# Mutating a minibinder against a DUF1971 domain protein

The target, a DUF1971 domain-containing protein from Sphingomonadales: MTEPYKSTPEFDQDSLPDALRKAHSTKEGVWGLLVVGKGAVRLVFHEPRREVSVRPGQPAVIPPQAVHHVETDGPMLMHVEFHTHDPSSAAG

The starting binder, 87 residues long: GIYKRRLGEMIEFWIFDAENSNPDNYETLGKIFEIFKKALAKLGLYAEEMTFDARIGTAVVVAENEEIAERMIKVWKQAAEEYAAQQ

This is the structural model for those sequences.
């Protein structure tokens, strides 16, 4: 696991920003890592359309430029980490 | 949207642009941020820290306290309106 250059505040099901609930992406060279501390969230990629259920201990990688959004179905805690390299590649 | 958290007595706030989630619009947010900085200087309002990250389209500002944070948030909204009026 590499270290992120920036991490958001922790969000719950009420404080999750509207921007993250709508289609968005990072620019080239920036990877997201969705980290769930409690509960679960649904990470939805748009092209091709697929959904990932993200739970504690199972962070999800968001590749650069991948259009996605986040859905909630109840109480949860999450944050997003931003990396300049694929965060999954360091640990093997 | 604007999201706050406390850092002791200080307030850190994050500016996410729900209206312009497309990365092509992140450059626009950077321009608004420049107007915002100039407006703060005119008013004598100084952030403990402030940054804009164009790759993810967010600004992060640290204010001395909640009163100062609320004034800065108002200045941000006015800067966004000023930018829109210039287009």
């Amino acid at each position: 696991m590499t270290e992120p250059y920036k991490s958001t505040p922790e969000f719950d099901q009420d404080s999750l920003p509207d921007a993250l609930r709508k289609a968005h992406s990072t620019k080239e060279g920036v990877w997201g890592l969705l980290v769930v501390g409690k509960g679960a969230v649904r990470l939805v990629f748009h092209e091709p359309r697929r959904e990932v259920s993200v739970r504690p201990g199972q962070p999800a990688v968001i590749p650069p430029q991948a259009v996605h959004h986040v859905e909630t179905d109840g109480p949860m805690l999450m944050h997003v980490e931003f990396h300049t390299h694929d965060p999954s590649s360091a640990a093997g | 949207g604007i999201y706050k958290r406390r850092l002791g007595e200080m307030i850190e706030f994050w500016i996410f642009d729900a209206e312009n989630s497309n990365p092509d619009n992140y450059e626009t947010l950077g321009k608004i941020f420049e107007i915002f900085k100039k407006a703060l200087a005119k008013l004598g309002l100084y952030a403990e820290e402030m940054t804009f990250d164009a790759r993810i389209g967010t600004a992060v500002v640290v204010a001395e306290n909640e009163e100062i944070a609320e004034r800065m948030i108002k200045v941000w909204k006015q800067a966004a309106e000023e930018y829109a009026a210039q287009q």

The site takes in the target's early strand and loop (Y5 to F11), a short helical region around P17 to L20, the loop running through H24 to K27, and nearby V30 and F82. Nothing here is measured: all structures and binding effects are computed. Each variant is built on the template, the best design so far, and compared with it.

## S21Q, D53S and R55F

Binder S21 touches target H24, and D53 hydrogen-bonds to target Y5 beside K6. R55 lies against target Y5 and V30 and shares a backbone hydrogen bond with K27. Together, the mutations appear to impair predicted binding. The variant has no reliable pose; losing the D53 hydrogen bond is one possible cause.

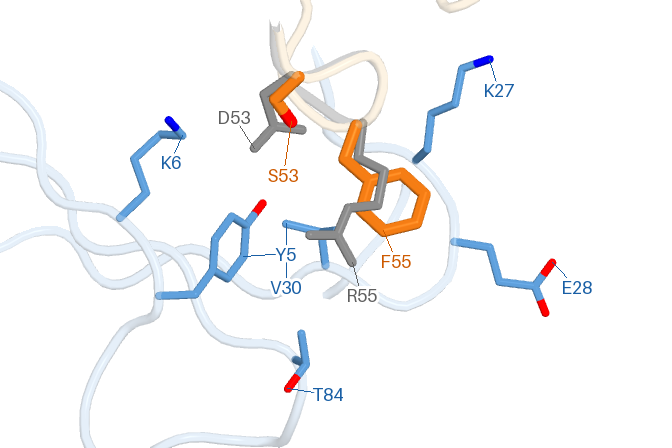
R55F and D53S, overlaid on the template's pose near target Y5, K6 and K27, with old side chains gray, new ones orange and target residues blue. The close-ups each come from a single predicted structure, whose polar contacts are dashed; only those that persist from model to model count as bonds in the text.

## S21T and R55V

These put β-branched residues into the binder loops facing target H24 and K27. The variant is predicted to perform worse than the template. Its placement is uncertain, and although branching could strain either loop, neither mutation is isolated.

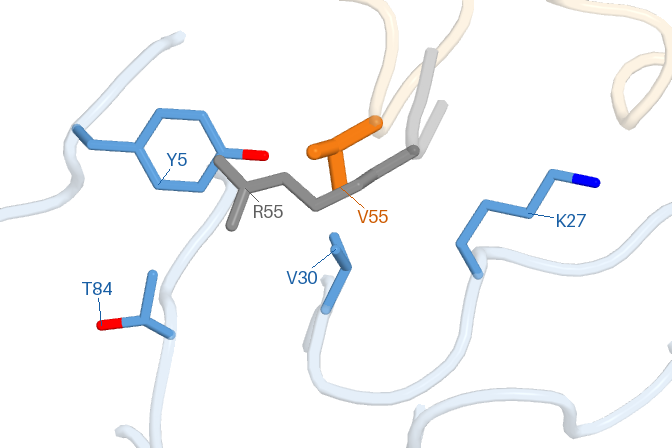
R55V beside target Y5, K27 and V30.

## Y3W and Y26W

Binder Y3 rests on target P17, while Y26 hydrogen-bonds to the target S25 backbone and leans on K27. Predicted affinity declines with the two tryptophans. No dependable complex emerges, perhaps because the indoles are too bulky or the Y26 hydroxyl is missed.

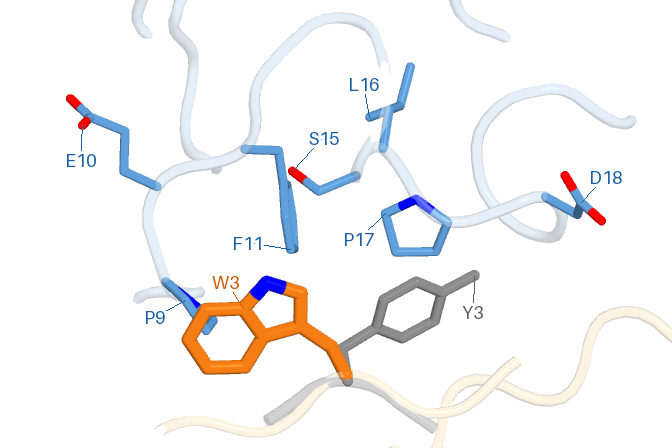
Y3W near target P9, F11 and P17.

## R55K

Lysine keeps the charge of the binder arginine that meets target Y5, V30 and K27. The change is computed to be neutral, so the template stands. K55 retains the K27 backbone bond and V30 contact, leaves Y5, and gains contact with K27 and a hydrogen bond to the target E28 backbone. The guanidinium seems dispensable.

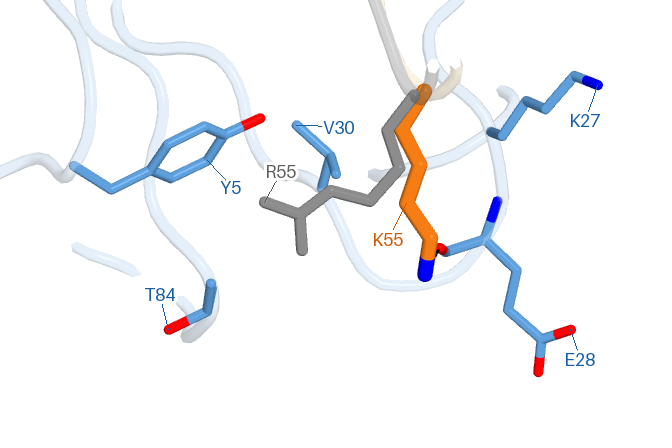
R55K among target Y5, K27, E28 and V30.

## Y3T and W14F

Both side chains shrink: binder Y3 meets target P17, and W14 spans target K6 through P9. This form performs worse than the template in the prediction. It cannot be placed with confidence, plausibly because too much aromatic surface is gone.

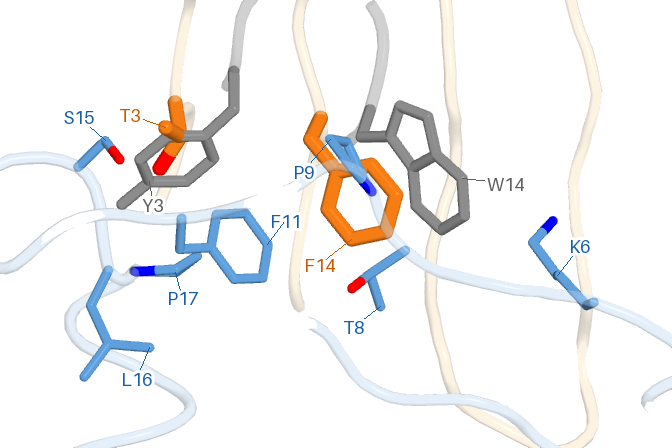
W14F and Y3T along target K6, P9 and P17.

## F16Y and A18E

Binder F16 sits against target F11 and P17, and A18 touches target D18. Put simply, the pair is expected to loosen binding. The pose is unresolved, but a hydroxyl in a nonpolar patch or a carboxylate next to D18 could each be costly.

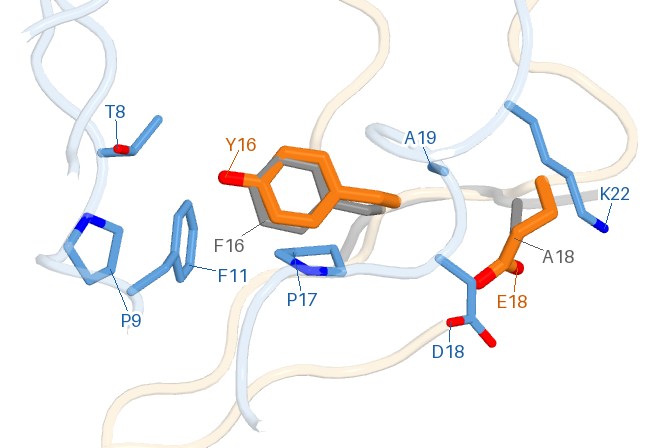
F16Y and A18E near target F11, P17 and D18.

## W14M

Here a flexible chain replaces the binder indole covering target K6, S7, T8 and P9. W14M appears to weaken modelled binding, and leaves no trustworthy pose. As this is a single mutation, it suggests that hydrophobicity is not enough and the broad, flat ring matters.

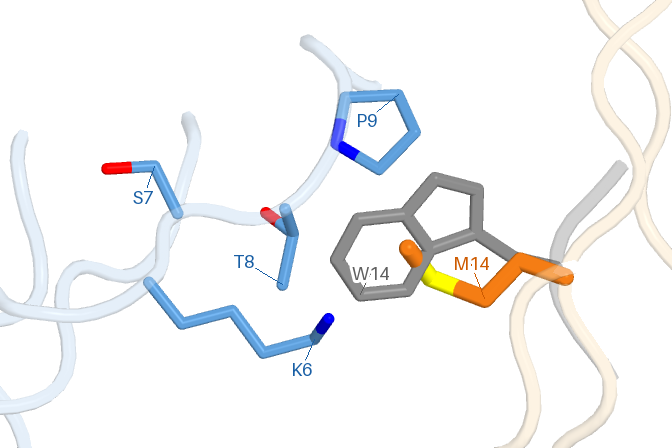
W14M over target K6, S7, T8 and P9.

## W14S and I56L

Binder W14 covers target K6 to P9, and I56 nestles among target K6, T26 and F82. The variant is predicted to fare worse than the template, with no settled docking. Losing the indole could suffice, as with W14M, so we learn little about leucine.

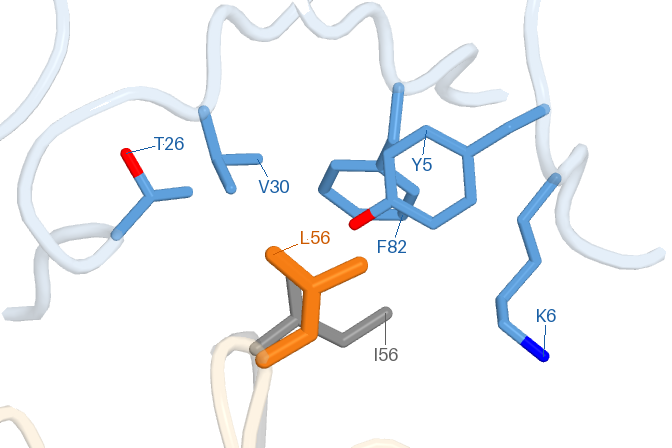
I56L overlaid on the template's pose near target K6, T26 and F82.

## M10L and R55G

Binder M10 makes no lasting target contact; R55 meets target Y5 and V30 and bonds to the K27 backbone. Computed affinity stays about level, and neither mutation is kept. L10 remains off the interface, while G55 preserves just the backbone bond, which is probably this position's main contribution.

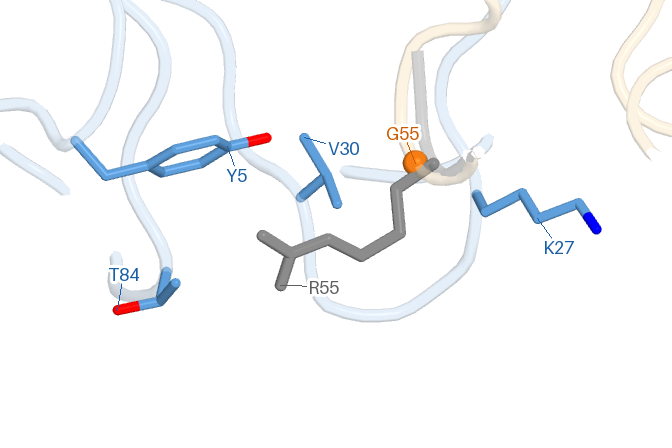
R55G beside target Y5, K27 and V30.

## D53W and I56F

Aromatics replace binder D53, the partner of target Y5 and K6, and I56, which adjoins target K6, T26 and F82. The predicted result is a setback, and the binder's position becomes uncertain. Crowding and the lost aspartate are both reasonable suspects.

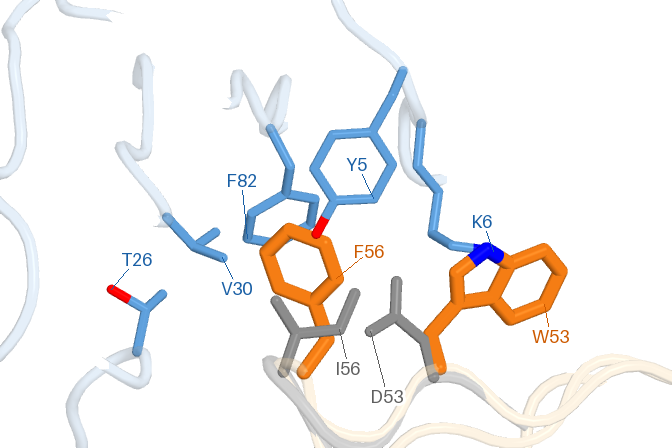
I56F and D53W overlaid on the template's pose near target Y5, K6 and F82.

## S21M

A longer, nonpolar chain replaces the binder serine touching target H24. This form is modelled on a par with the template and is not retained. M21 keeps H24 and reaches target A19, but the added contact seems worth little.

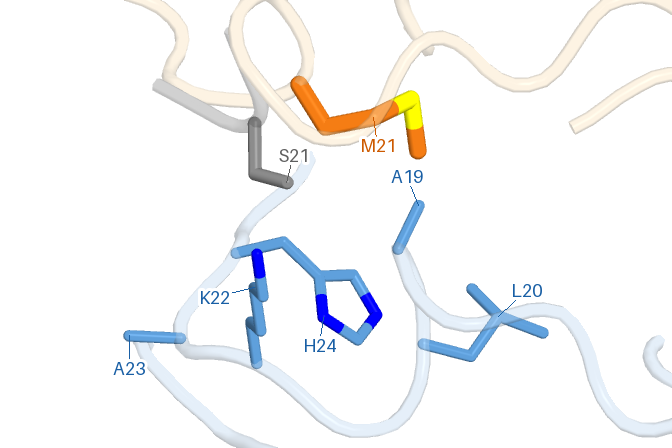
S21M near target A19 and H24.

## R5L, A18W and Y26W

Binder R5 touches target P9, A18 touches D18, and Y26 engages the S25 backbone and K27. With all three changed, the binder is expected to hold less tightly. No convincing pose is found. Y26W has now appeared in two weaker variants, though never alone.

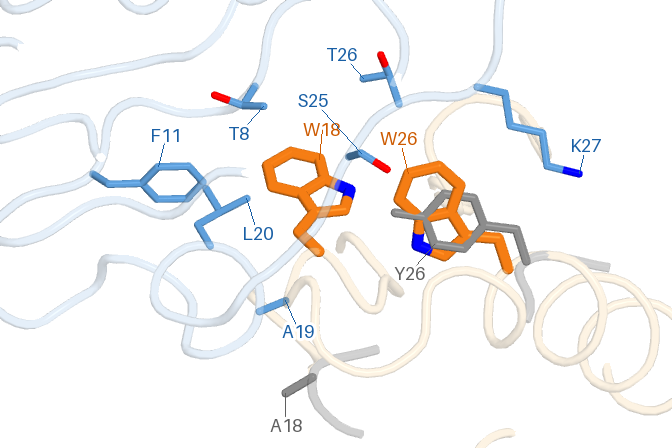
A18W and Y26W overlaid on the template's pose near target A19, S25 and K27.

## Y3F

This removes only the hydroxyl from the binder ring resting on target P17. Y3F appears to improve predicted binding and becomes the template. The ring now contacts target P9, F11 and S15 instead. Presumably, without a hydroxyl to keep solvated, it settles more easily into this largely nonpolar patch.

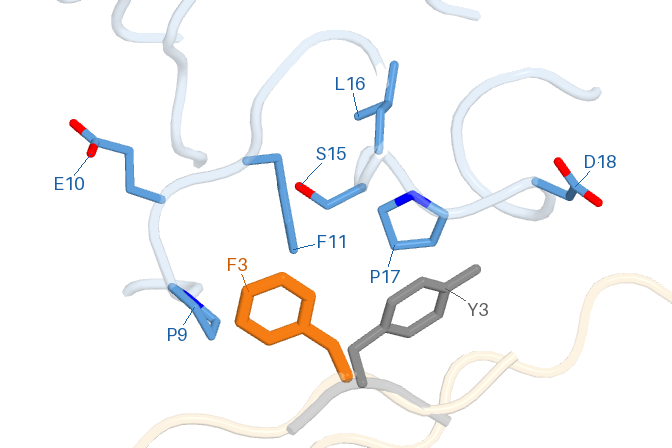
Y3F among target P9, F11, S15 and P17.

## R5H and R55G

Binder R5 touches target P9, and R55 meets target Y5, V30 and the K27 backbone. The variant is predicted to outperform the template, and both mutations carry forward. H5 still touches P9 and G55 keeps only the backbone bond, while binder S21 loses a hydrogen bond to the target A23 backbone. These contacts don't explain the gain. R55G was neutral alongside M10L, which hints at H5 without isolating it.

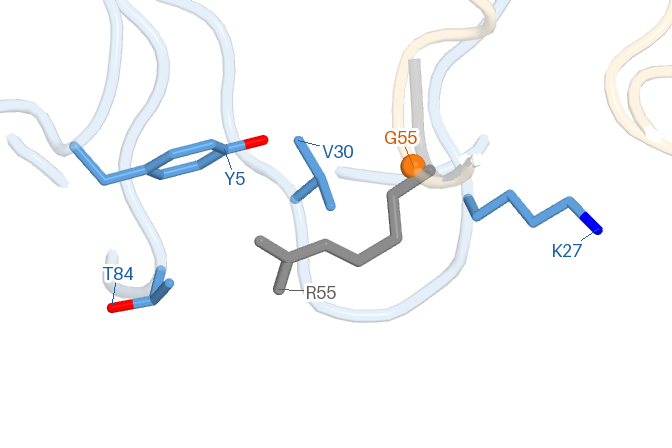
R55G near target Y5, K27 and V30.

## G1S and S21D

Binder G1 has no persistent target contact, and S21 touches target H24. Predicted affinity rises by a large margin, giving a new template. S1 meets target P17 and hydrogen-bonds to the backbone of D18 and A19. D21 only grazes target A23, and binder P23 loses contact with target K27. Anchoring the N-terminus looks the likelier explanation, but the mutations are not separated.

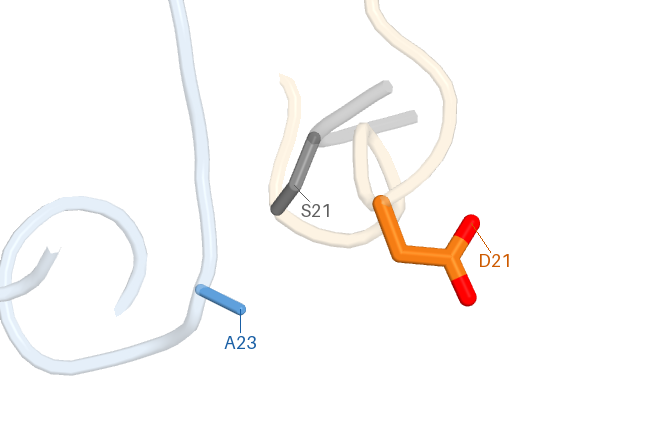
S21D near target A23, with the old binder overlaid on the new pose.

## E27D, A54H and Q86E

Binder E27 and Q86 have no regular target partners, and A54 just brushes target K27. The set is neutral in the prediction and is dropped. D27 forms a salt bridge with target K27, H54 still only brushes it, and E86 stays clear. Solvent exposure may leave that ion pair with little net value.

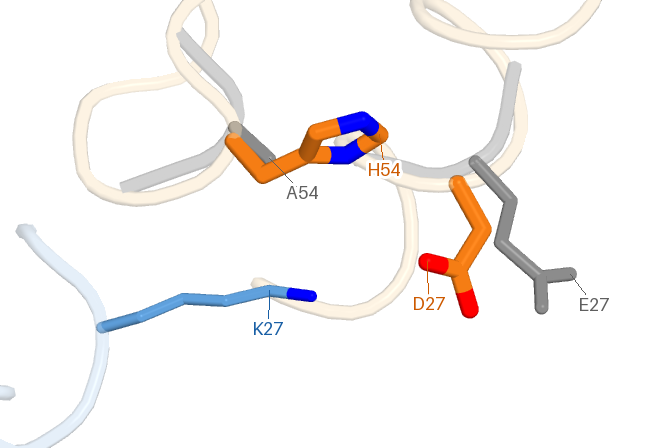
A54H and E27D around target K27.

## P23S

Binder P23, in the first helix, now touches target S25. The serine form is computed to match the template, which stays unchanged. S23 has no consistent target contact, so the proline's contribution seems small.

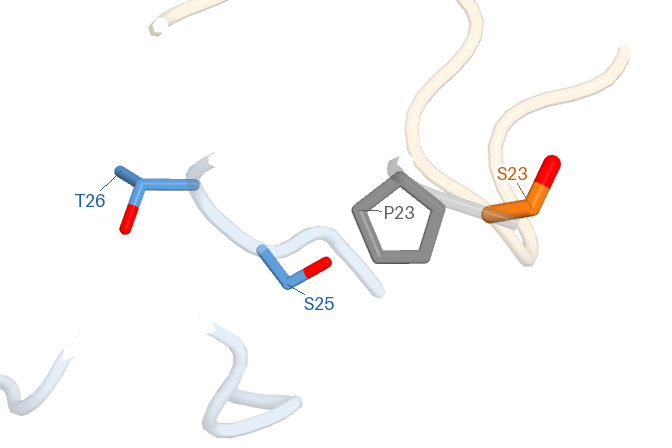
P23S near target S25 and T26.

## P23S, L29Q and T51E

Binder P23 touches target S25, L29 has no stable target contact, and T51 grazes target K6. Together, the mutations are expected to tighten binding, and all three enter the template. S23 and Q29 make no lasting target contact, but E51 forms a salt bridge with K6. Since P23S alone is neutral, that bridge is the likeliest reason, though L29Q may contribute.

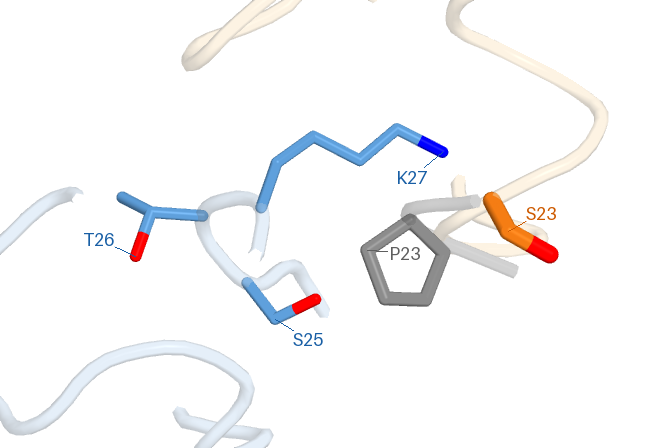
P23S beside target S25, T26 and K27.

## F16L

Binder F16 now lies against target F11, P17 and A19. F16L appears to leave predicted binding unchanged, so phenylalanine stays. L16 keeps P17 and trades F11 and A19 for L20, suggesting that this spot needs nonpolar bulk more than a ring.

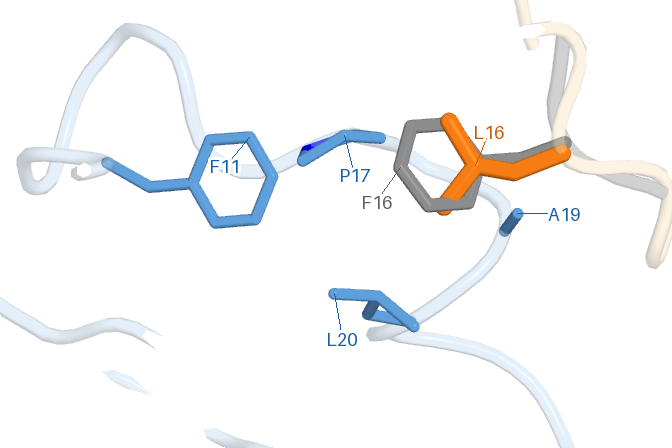
F16L among target F11, P17, A19 and L20.

## The resulting design

The best design comes from the P23S, L29Q and T51E variant and also carries G1S, Y3F, R5H, S21D and R55G. It is predicted to bind far better than the start, with a confidently modelled interface.

Its sequence: SIFKHRLGEMIEFWIFDAENDNSDNYETQGKIFEIFKKALAKLGLYAEEMEFDAGIGTAVVVAENEEIAERMIKVWKQAAEEYAAQQ

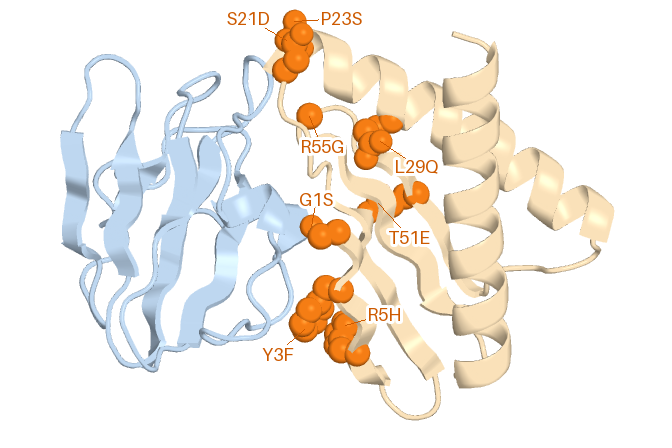
The final complex, with the target pale blue, the binder pale orange and side chains that differ from the start as orange spheres.

## What the target wants

The predictions favor nonpolar cover from target K6 to A19. Binder W14 spans K6 to P9, with F3 against P9, F11 and S15, and phenylalanine or leucine at 16 against P17. Binder H5 adjoins target P9, while S1 touches P17 and, in the final model, bonds to the A19 backbone.

Around target K6, they favor acidic side chains: binder E51 and D53 both form salt bridges with it, and D53 also hydrogen-bonds to target Y5. Binder I56 supplies nonpolar contact with K6 and F82. Along the target's S25 to K27 loop, binder N22 and Y26 hydrogen-bond to S25, and position 55 pairs with the K27 backbone, for which glycine suffices.

The clearest thing to avoid is shrinking W14. Tryptophan at binder positions 3, 18, 26 or 53, and valine or phenylalanine at 55, also warrant caution, though they appear only in combinations. Added contacts from M21 or D27 bring no predicted gain.